# Side-chain edits in a minibinder against a SegE-like GIY-YIG domain protein

Target, a putative endonuclease SegE-like GIY-YIG domain-containing protein from Acetobacteraceae: MYEVGHWQSPYTEDQINSSAGFTYLITHRESGVMYVGKKFTQSIRRKPVKGKVRKRKEVSRSNWLTYTSSSKYVNEGISKFGKNAFEFEILNIYSSRAETNYGELEEQVRRDVLRARDSEGNFQYCNLNIMCRFYRDKAKP

Starting binder, 66 residues: MEEEEEARRRGVSPETLLRRLQRILEDFEEEIERRKEKGEDDEEDREHDEQIYQILMRMLEEVMRQ

The two are predicted to dock like this:
């Protein structure tokens, strides 16, 4: 295991930078509540090319090294309790954006992030949706 | 045997994963139909839905191979 910024990772920084993205697990240390997400390691921008109709694709490194989460719950928790209240773990790296999306969905389904509960009946994950199509609120009768 | 035991240790058996995938596919098909009935179906949504469908079918194929 490597420490890469705030990430605990089975991969080196060079391996992550060479990937297209990774899946991750964030854990609030005290409560044990978790979040599963993904992060692309590259930013893709389409820029106009002088004298051409078609835009040019520009690729640069994303902010993955300093990135924490898209989760409102996690980000509010960081604001209240500090970043050290959470553990940040890289699960897997992927060779394409499509594979990264596959990996995120696989992890979220395998862990049942919208429904999984602990022995006290509390949600184990703070994920509120899967791919903006499956929502925790709709899963309740 | 070791693979099945490891999956149980991670809290997921192949049978459980299959059941979860089938449930998700059912929910997904219902959501797509709901949006079509309400006229909320545009091209970006169709492209996004196609990506999700391909991922779910790939996961289903992987589980059935086990």
């Amino acid at each position: 295991m490597y420490e890469v910024g705030h990430w605990q990772s089975p991969y080196t920084e060079d391996q992550i930078n060479s990937s297209a993205g990774f899946t991750y697990l964030i854990t609030h240390r005290e409560s044990g509540v978790m979040y599963v997400g993904k992060k692309f390691t590259q930013s893709i921008r389409r820029k106009p090319v002088k004298g051409k109709v078609r835009k040019r694709k520009e690729v640069s490194r994303s902010n993955w090294l300093t990135y924490t989460s898209s989760s409102k719950y996690v980000n509010e928790g960081i604001s209240k309790f500090g970043k050290n209240a959470f553990e940040f773990e890289i699960l897997n790296i992927y060779s394409s954006r499509a594979e990264t999306n596959y990996g995120e969905l696989e992890e979220q389904v395998r862990r049942d992030v919208l429904r999984a509960r602990d022995s006290e009946g509390n949600f184990q994950y703070c994920n509120l949706n899967i791919m903006c199509r499956f929502y925790r609120d709709k899963a309740k009768p | 045997m070791e693979e099945e035991e490891e999956a149980r240790r991670r809290g997921v058996s192949p049978e459980t994963l299959l059941r979860r995938l089938q449930r998700i596919l059912e929910d997904f098909e219902e959501e797509i139909e709901r949006r079509k009935e309400k006229g909320e179906d545009d091209e970006e949504d169709r492209e996004h839905d196609e990506q999700i469908y391909q991922i779910l079918m790939r996961m289903l194929e992987e589980v059935m191979r086990q």

The target site combines a helical surface (Glu99, Asn101, Tyr102, Leu105, Glu106, Val109, Arg110) with loop residues (Asp112, Arg115, Met131, Arg133, Phe134). The binder faces it mainly through helices 2 and 3. Residues numbered 99 or higher belong to the target, and all others to the binder.

All structures and binding outcomes here are computed, not measured. Each variant is made from, and compared with, the best design so far, called the template.

## p.Asp45Ser

With p.Asp45Ser installed, the binder is predicted to bind less well, and the template stays. Asp45, on helix 3, forms a salt bridge with target Arg133, whereas the variant has no reliable placement on the target. Serine is shorter and uncharged, so losing that charge pair is the likely cost.

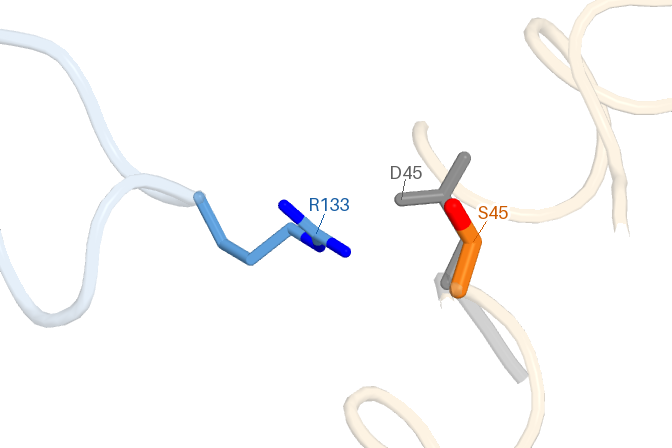
p.Asp45Ser overlaid on the template's pose near Arg133, with the old side chain gray, the new one orange and target residues blue. These views use one predicted model apiece and draw its polar contacts as dashes; the text counts only contacts that most of the models share.

## p.Ile24Leu

The prediction for p.Ile24Leu is improved binding, and this variant becomes the template. On helix 2, Ile24 lies against target Val109 and Phe134. Leu24 keeps only Phe134, while binder Arg20 gains Val109 and Ile55 loses Met131. These exchanges do not clearly explain the gain, although leucine's unbranched β-carbon may suit the helix and the local packing better.

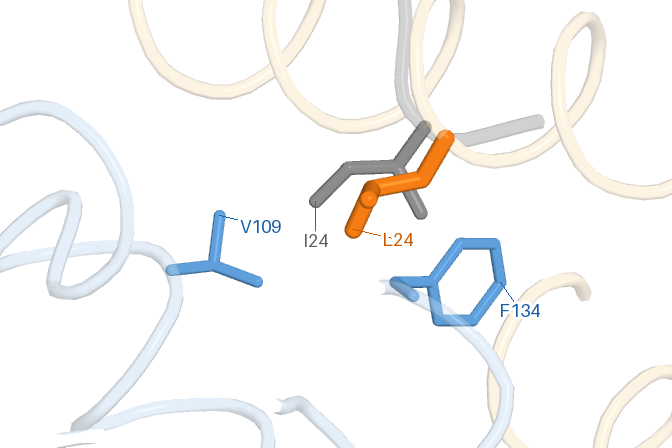
p.Ile24Leu beside target Val109 and Phe134.

## p.Arg20Ile + p.His48Glu

Following p.Arg20Ile + p.His48Glu, the modelled complex shows greatly impaired binding, with no dependable pose. In the template, Arg20 (helix 2) pairs with target Asp112 and hydrogen-bonds to the backbone of Val109 and Arg110, which an isoleucine side chain cannot do. His48 (helix 3) rests against and hydrogen-bonds to Arg133, and glutamate lacks its ring. Either loss could be responsible, and both edits are discarded.

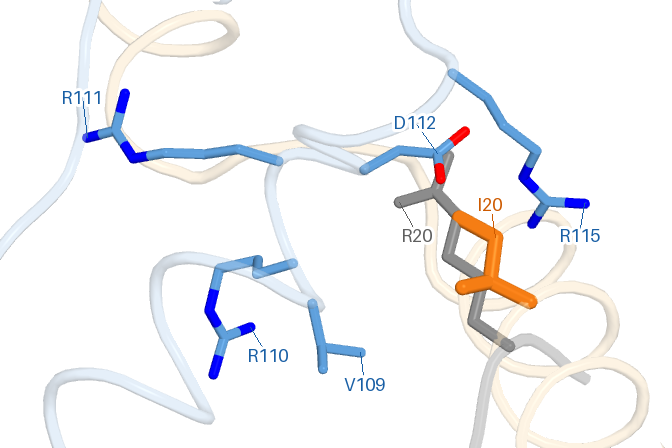
p.Arg20Ile with target Val109, Arg110, Asp112 and Arg115.

## p.Phe28His + p.Glu31Tyr + p.Asp45Leu

With these edits installed, the binder is expected to be far inferior, and the template stands. The variant cannot be placed with confidence. Histidine makes the helix 2 contact with target Phe134 more polar, while the other edits remove the Glu31–Lys138 and Asp45–Arg133 salt bridges. The decline agrees with p.Asp45Ser but cannot be assigned to one position.

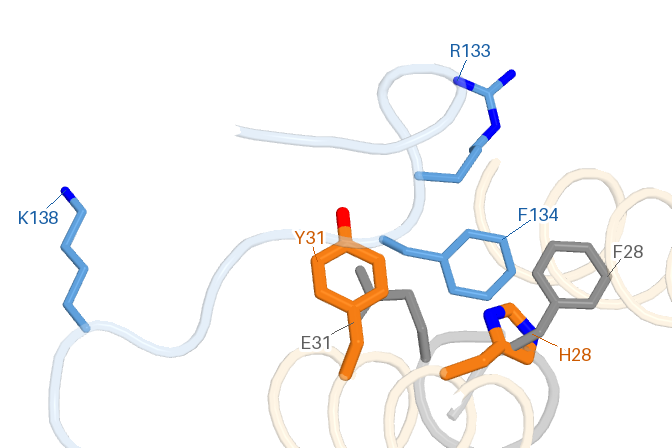
p.Phe28His and p.Glu31Tyr with target Arg133, Phe134 and Lys138.

## p.Asp49Leu + p.Met59Val

The computed result for p.Asp49Leu + p.Met59Val is severely impaired binding, so neither helix 3 edit is kept. Asp49 supplies a second salt bridge to target Arg133, and Met59 spans Tyr102, Leu105, Glu106 and Val109. No trustworthy pose emerges, plausibly because leucine lacks the charge, valine lacks the reach, or both.

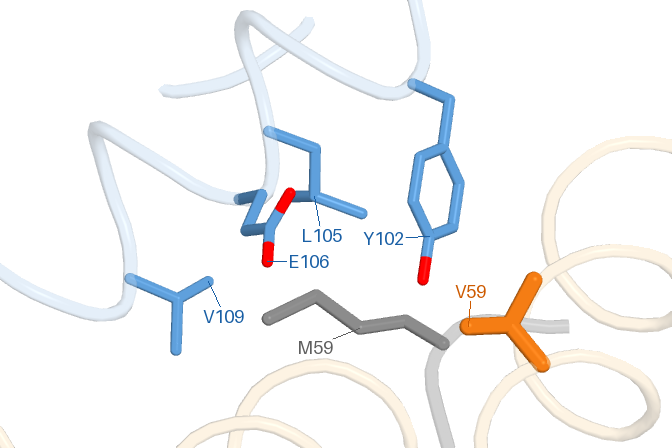
p.Met59Val overlaid on the template's pose, with target Tyr102, Leu105, Glu106 and Val109.

## p.Arg10Gly + p.Val12Pro + p.Glu31Ser

Following these edits, the complex shows improved predicted binding, and all three carry forward. In the loop before helix 2, Val12 only grazes target Arg110, whereas Pro12 sits against it. Position 10 makes no lasting contact either way. Ser31 gives up the salt bridge to Lys138, which therefore appears dispensable, and binder Ile55 gains Asn101. Glycine and proline may settle the loop favorably, but no edit is isolated.

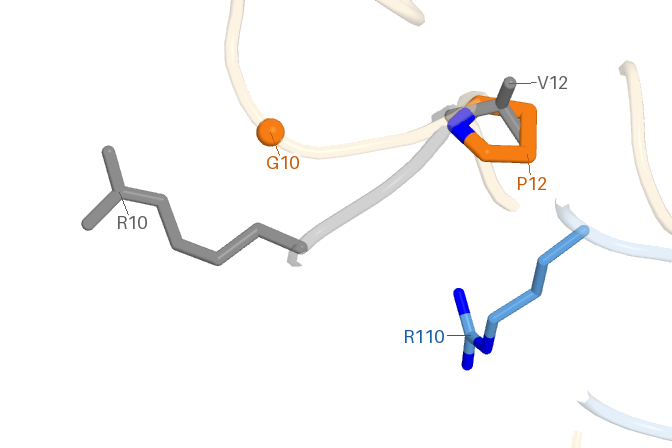
p.Val12Pro and p.Arg10Gly near target Arg110.

## p.Pro12Ile + p.Asp49Gln + p.Arg58Tyr

With this set installed, the binder is predicted to be much poorer, and the template is retained. Its position on the target is unresolved. The edits replace the proline against target Arg110 and neutralize two helix 3 salt bridges, Asp49–Arg133 and Arg58–Glu99. Tyrosine might preserve Arg58's contact with Tyr102, but cannot supply its charge.

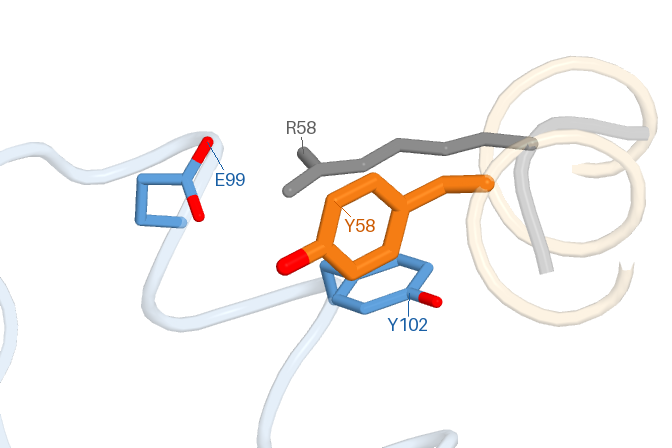
p.Arg58Tyr overlaid on the template's pose, with target Glu99 and Tyr102.

## p.Leu24Trp + p.Glu62Tyr

The prediction for p.Leu24Trp + p.Glu62Tyr is sharply impaired binding without a credible pose, and the pair is dropped. Tryptophan may be too bulky for Leu24's place beside target Phe134. Glu62, late in helix 3, only brushes Tyr102, although a large ring there could also interfere.

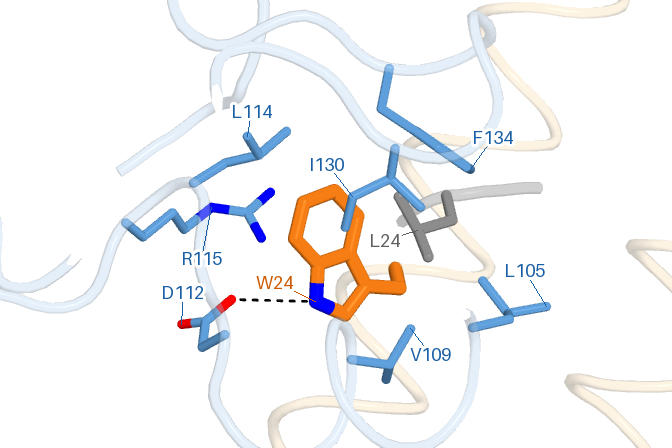
p.Leu24Trp among target Leu105, Val109, Leu114, Ile130 and Phe134.

## p.Ala7Asn

Following p.Ala7Asn, modelled binding is essentially unchanged, and the template stays. Neither side chain at this helix 1 position steadily touches the target. Binder Ile55 loses its contact with Asn101 at no evident cost.

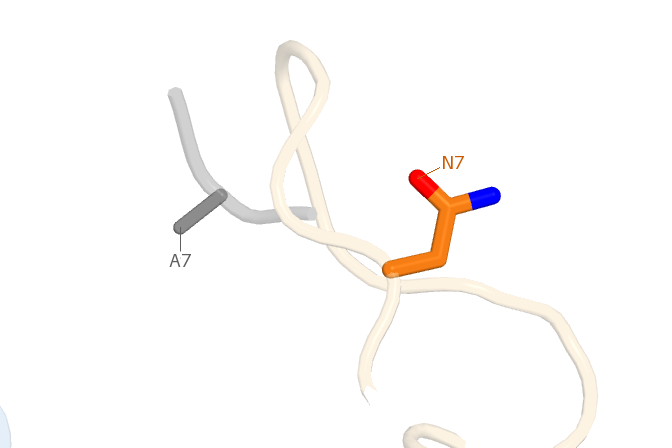
p.Ala7Asn with the old binder overlaid on the new pose and no target residue close enough to draw.

## p.Leu24Asn

With p.Leu24Asn installed, the binder is expected to be far weaker, so leucine remains. Asn24 still meets target Phe134, but the pose shifts. Binder Leu17 and Arg20 both lose Val109, including Arg20's hydrogen bond to its backbone. Asparagine approaches leucine in size, which suggests that this position needs nonpolar character as well as fit.

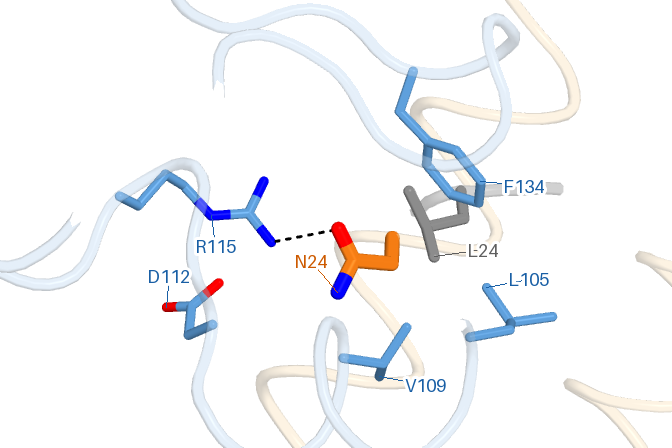
p.Leu24Asn with target Leu105, Val109, Asp112, Arg115 and Phe134.

## p.Leu17Tyr + p.Leu60Ile

The computed result for p.Leu17Tyr + p.Leu60Ile is improved binding, giving a new template. Tyr17, on helix 2, lies against target Val109 and Arg110 as leucine does, and position 60, on helix 3, stays clear of the target. Met59's contact with Val109 and Arg20's hydrogen bond to it both lapse. An aromatic face could suit Arg110, but the contacts do not establish the source of the gain.

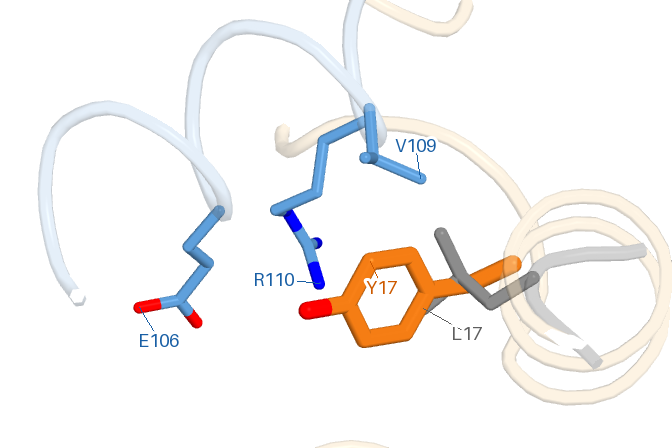
p.Leu17Tyr with target Glu106, Val109 and Arg110.

## p.Arg35Trp + p.His48Trp + p.Glu62Met

Following these edits, the complex shows much weaker predicted binding, and none is kept. Trp35 (helix 2) stays against target Arg133 while removing a like-charge pairing. Trp48 retains a hydrogen bond to the Met131 backbone and adds packing there, and binder Asp27 gains a salt bridge to Arg115. However, Met62 loses the hydrogen bond that Glu62 makes to Tyr102 in this template, and Met59 also leaves Tyr102. That loosening, or crowding by two indoles, may outweigh the gains.

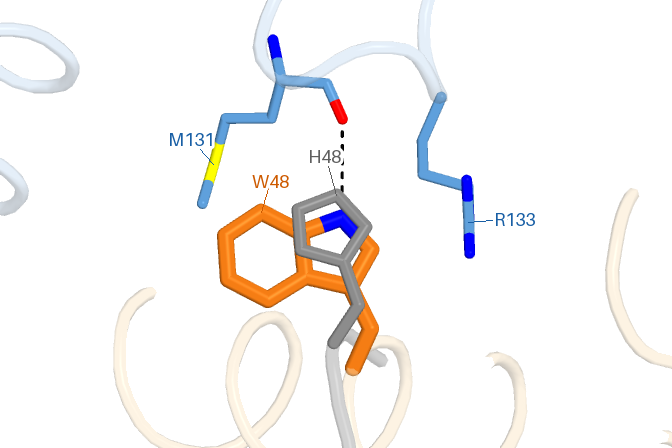
p.His48Trp with target Met131 and Arg133.

## p.Glu4Lys + p.Tyr17Phe + p.Arg58Thr

With this trio installed, the binder is predicted to be far inferior, with no settled pose, and the template holds. Glu4, on helix 1, only skims the target around Arg117, where lysine could be repelled. Phe17 lacks the hydroxyl of the tyrosine lying on Val109 and Arg110. Thr58 has neither the charge to pair with Glu99 nor arginine's reach toward Tyr102. Their shares cannot be separated.

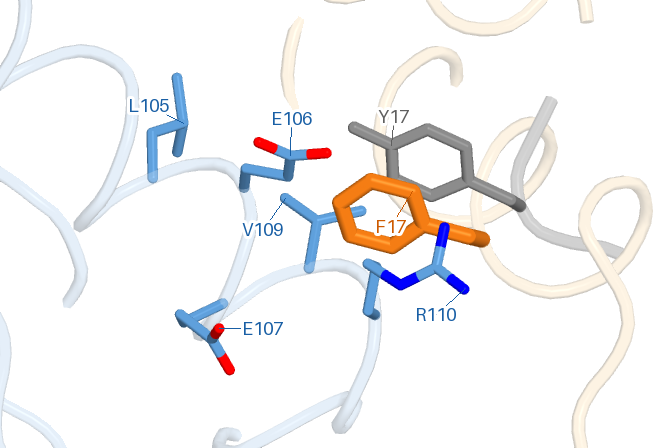
p.Tyr17Phe overlaid on the template's pose, with target Leu105, Glu106, Val109 and Arg110.

## p.Asp27Glu + p.Phe28Met + p.Ile55Met

The prediction for this combination is improved binding, and it becomes the template. On helix 2, the longer Glu27 reaches target Phe134, where Asp27 has no stable contact. Met28 keeps Phe134 but gives up Arg133. On helix 3, Met55 retains Asn101, Tyr102 and Leu105 and adds Met131. Flexible chains may follow this surface more closely, though the credit belongs to the set.

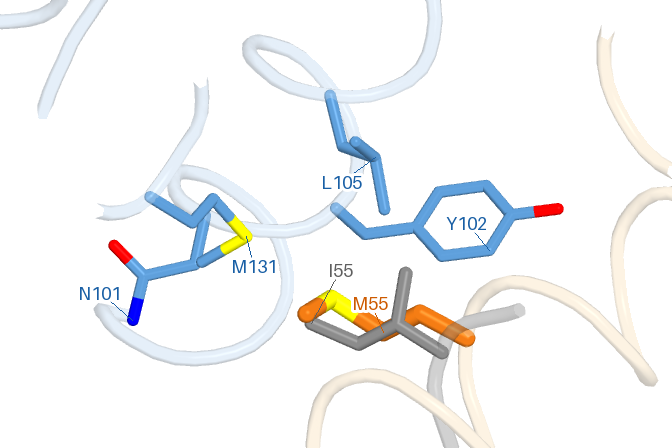
p.Ile55Met with target Asn101, Tyr102, Leu105 and Met131.

## p.Leu24Phe + p.Glu27Arg + p.Met59Val

Following these edits, modelled binding falls steeply and the pose becomes uncertain, so the template stays. Leu24 and Glu27 both touch target Phe134. Phenylalanine may crowd that spot, and arginine brings positive charge to an arginine-rich site. Valine again shortens Met59, which here covers Tyr102, Leu105 and Glu106.

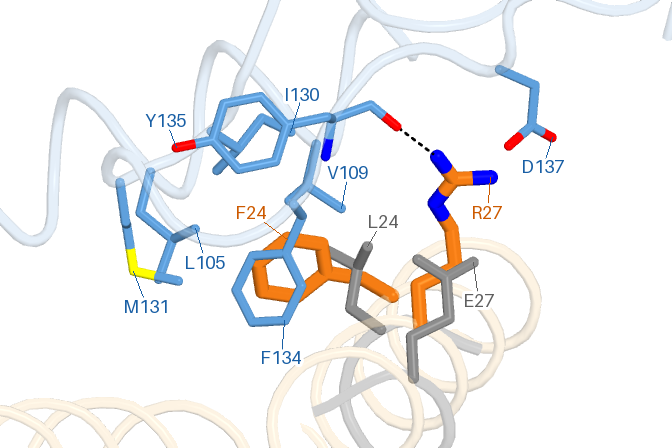
p.Leu24Phe and p.Glu27Arg with target Leu105, Val109, Met131, Phe134 and Asp137.

## p.Ala7Asn + p.Ile32Val

With p.Ala7Asn + p.Ile32Val installed, the binder is expected to be about equivalent, and the template is retained. Neither position 7 nor position 32, on helix 2, engages the target steadily before or after, consistent with the neutral result.

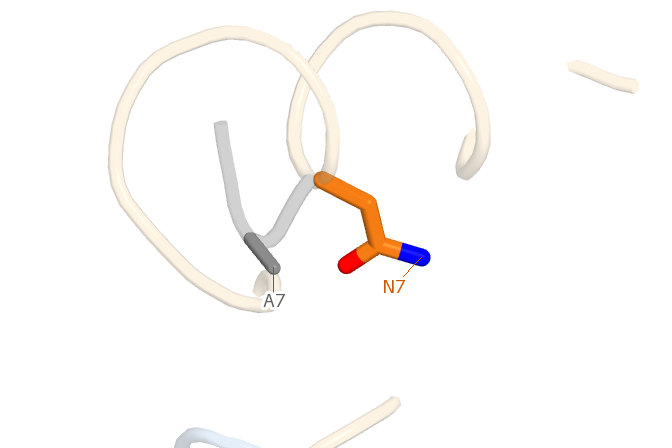
p.Ala7Asn with the old binder overlaid on the new pose, without any target residue in drawing range.

## p.Ala7Asn

The computed result for p.Ala7Asn alone on the current template is practically unaltered binding, and it is not adopted. Unlike alanine, Asn7 grazes target Gln124, apparently too lightly to matter.

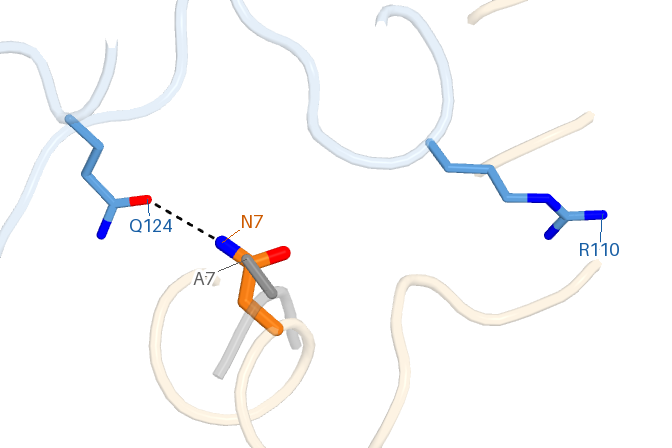
p.Ala7Asn with target Arg110 and Gln124.

## p.Ala7Asn + p.Arg9Thr

Following p.Ala7Asn + p.Arg9Thr, predicted binding is about the same, and the template stands. Both helix 1 positions lack persistent target contacts in either form, so even removing a charge here seems tolerated.

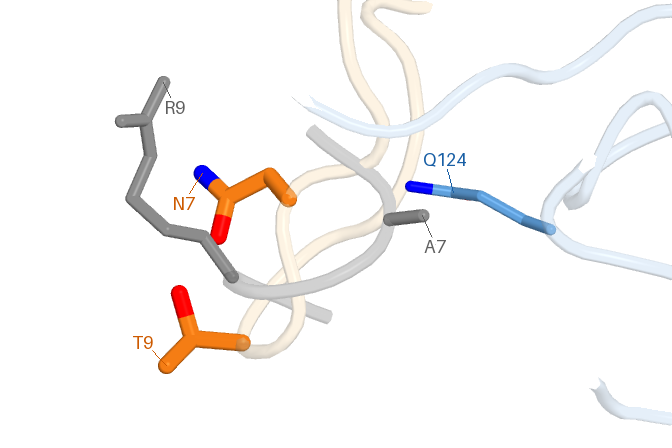
p.Ala7Asn and p.Arg9Thr with target Gln124.

## p.Arg20Gln + p.Arg35Ser + p.Leu56Tyr

With these edits installed, the binder is predicted to be much worse, and they are discarded. Gln20 still touches target Asp112 but loses the salt bridge and the hydrogen bond to the Arg110 backbone. Ser35 leaves Arg133, and Tyr56, on helix 3, adds Phe134 to its Leu105 contact.

Elsewhere, Asp45 loses its salt bridge to Arg133, His48 its packing there, and Met55 its contact with Asn101. New contacts from Ser31 and Asp49 to Arg133, and from the Met59 backbone to Tyr102, apparently do not compensate.

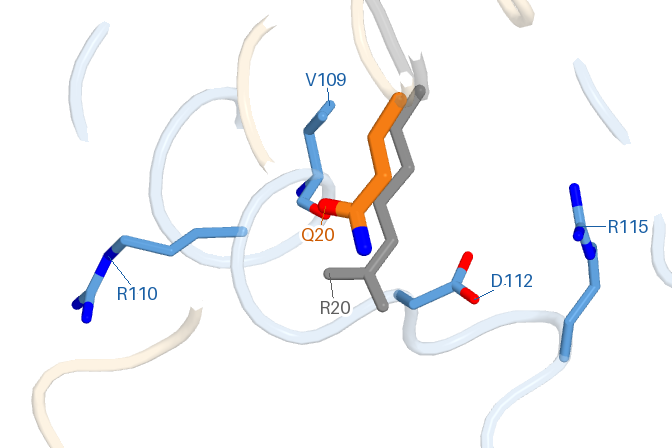
p.Arg20Gln with target Val109, Arg110, Asp112 and Arg115.

## Final design

The best design carries p.Arg10Gly + p.Val12Pro + p.Leu17Tyr + p.Ile24Leu + p.Asp27Glu + p.Phe28Met + p.Glu31Ser + p.Ile55Met + p.Leu60Ile. It is predicted to bind far better than the starting binder, through a confidently modelled interface.

Final sequence: MEEEEEARRGGPSPETYLRRLQRLLEEMEESIERRKEKGEDDEEDREHDEQIYQMLMRMIEEVMRQ

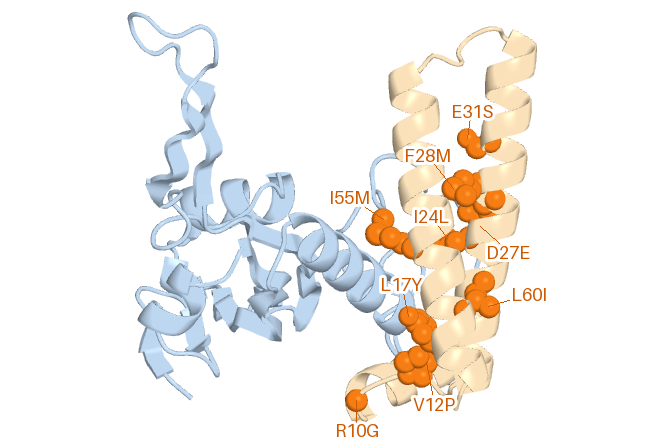
The final complex, with the target pale blue, the binder pale orange and side chains that differ from the start as orange spheres.

## What the predictions favor

The predictions favor a nonpolar center of moderately sized side chains. Binder Leu24, Met28 and Ile52 surround target Phe134, while Met55, Leu56 and Met59 cover Leu105 and its neighbors. Pro12, Tyr17 and Leu21 extend the packing over Val109 and Arg110.

Around this center they favor complementary charges: Asp45 and Asp49 for target Arg133, Arg20 for Asp112, and Arg58 for Glu99. His48 and Glu62 add hydrogen bonds to the Met131 backbone and Tyr102.

Single edits support leucine over isoleucine or asparagine at position 24, and aspartate over serine at 45. Combined edits argue, less directly, against aromatic bulk at 24, shortening Met59, replacing His48, and neutralizing positions 20, 49 or 58. The edits tried at positions 7, 9 and 32, away from the main interface, make little predicted difference.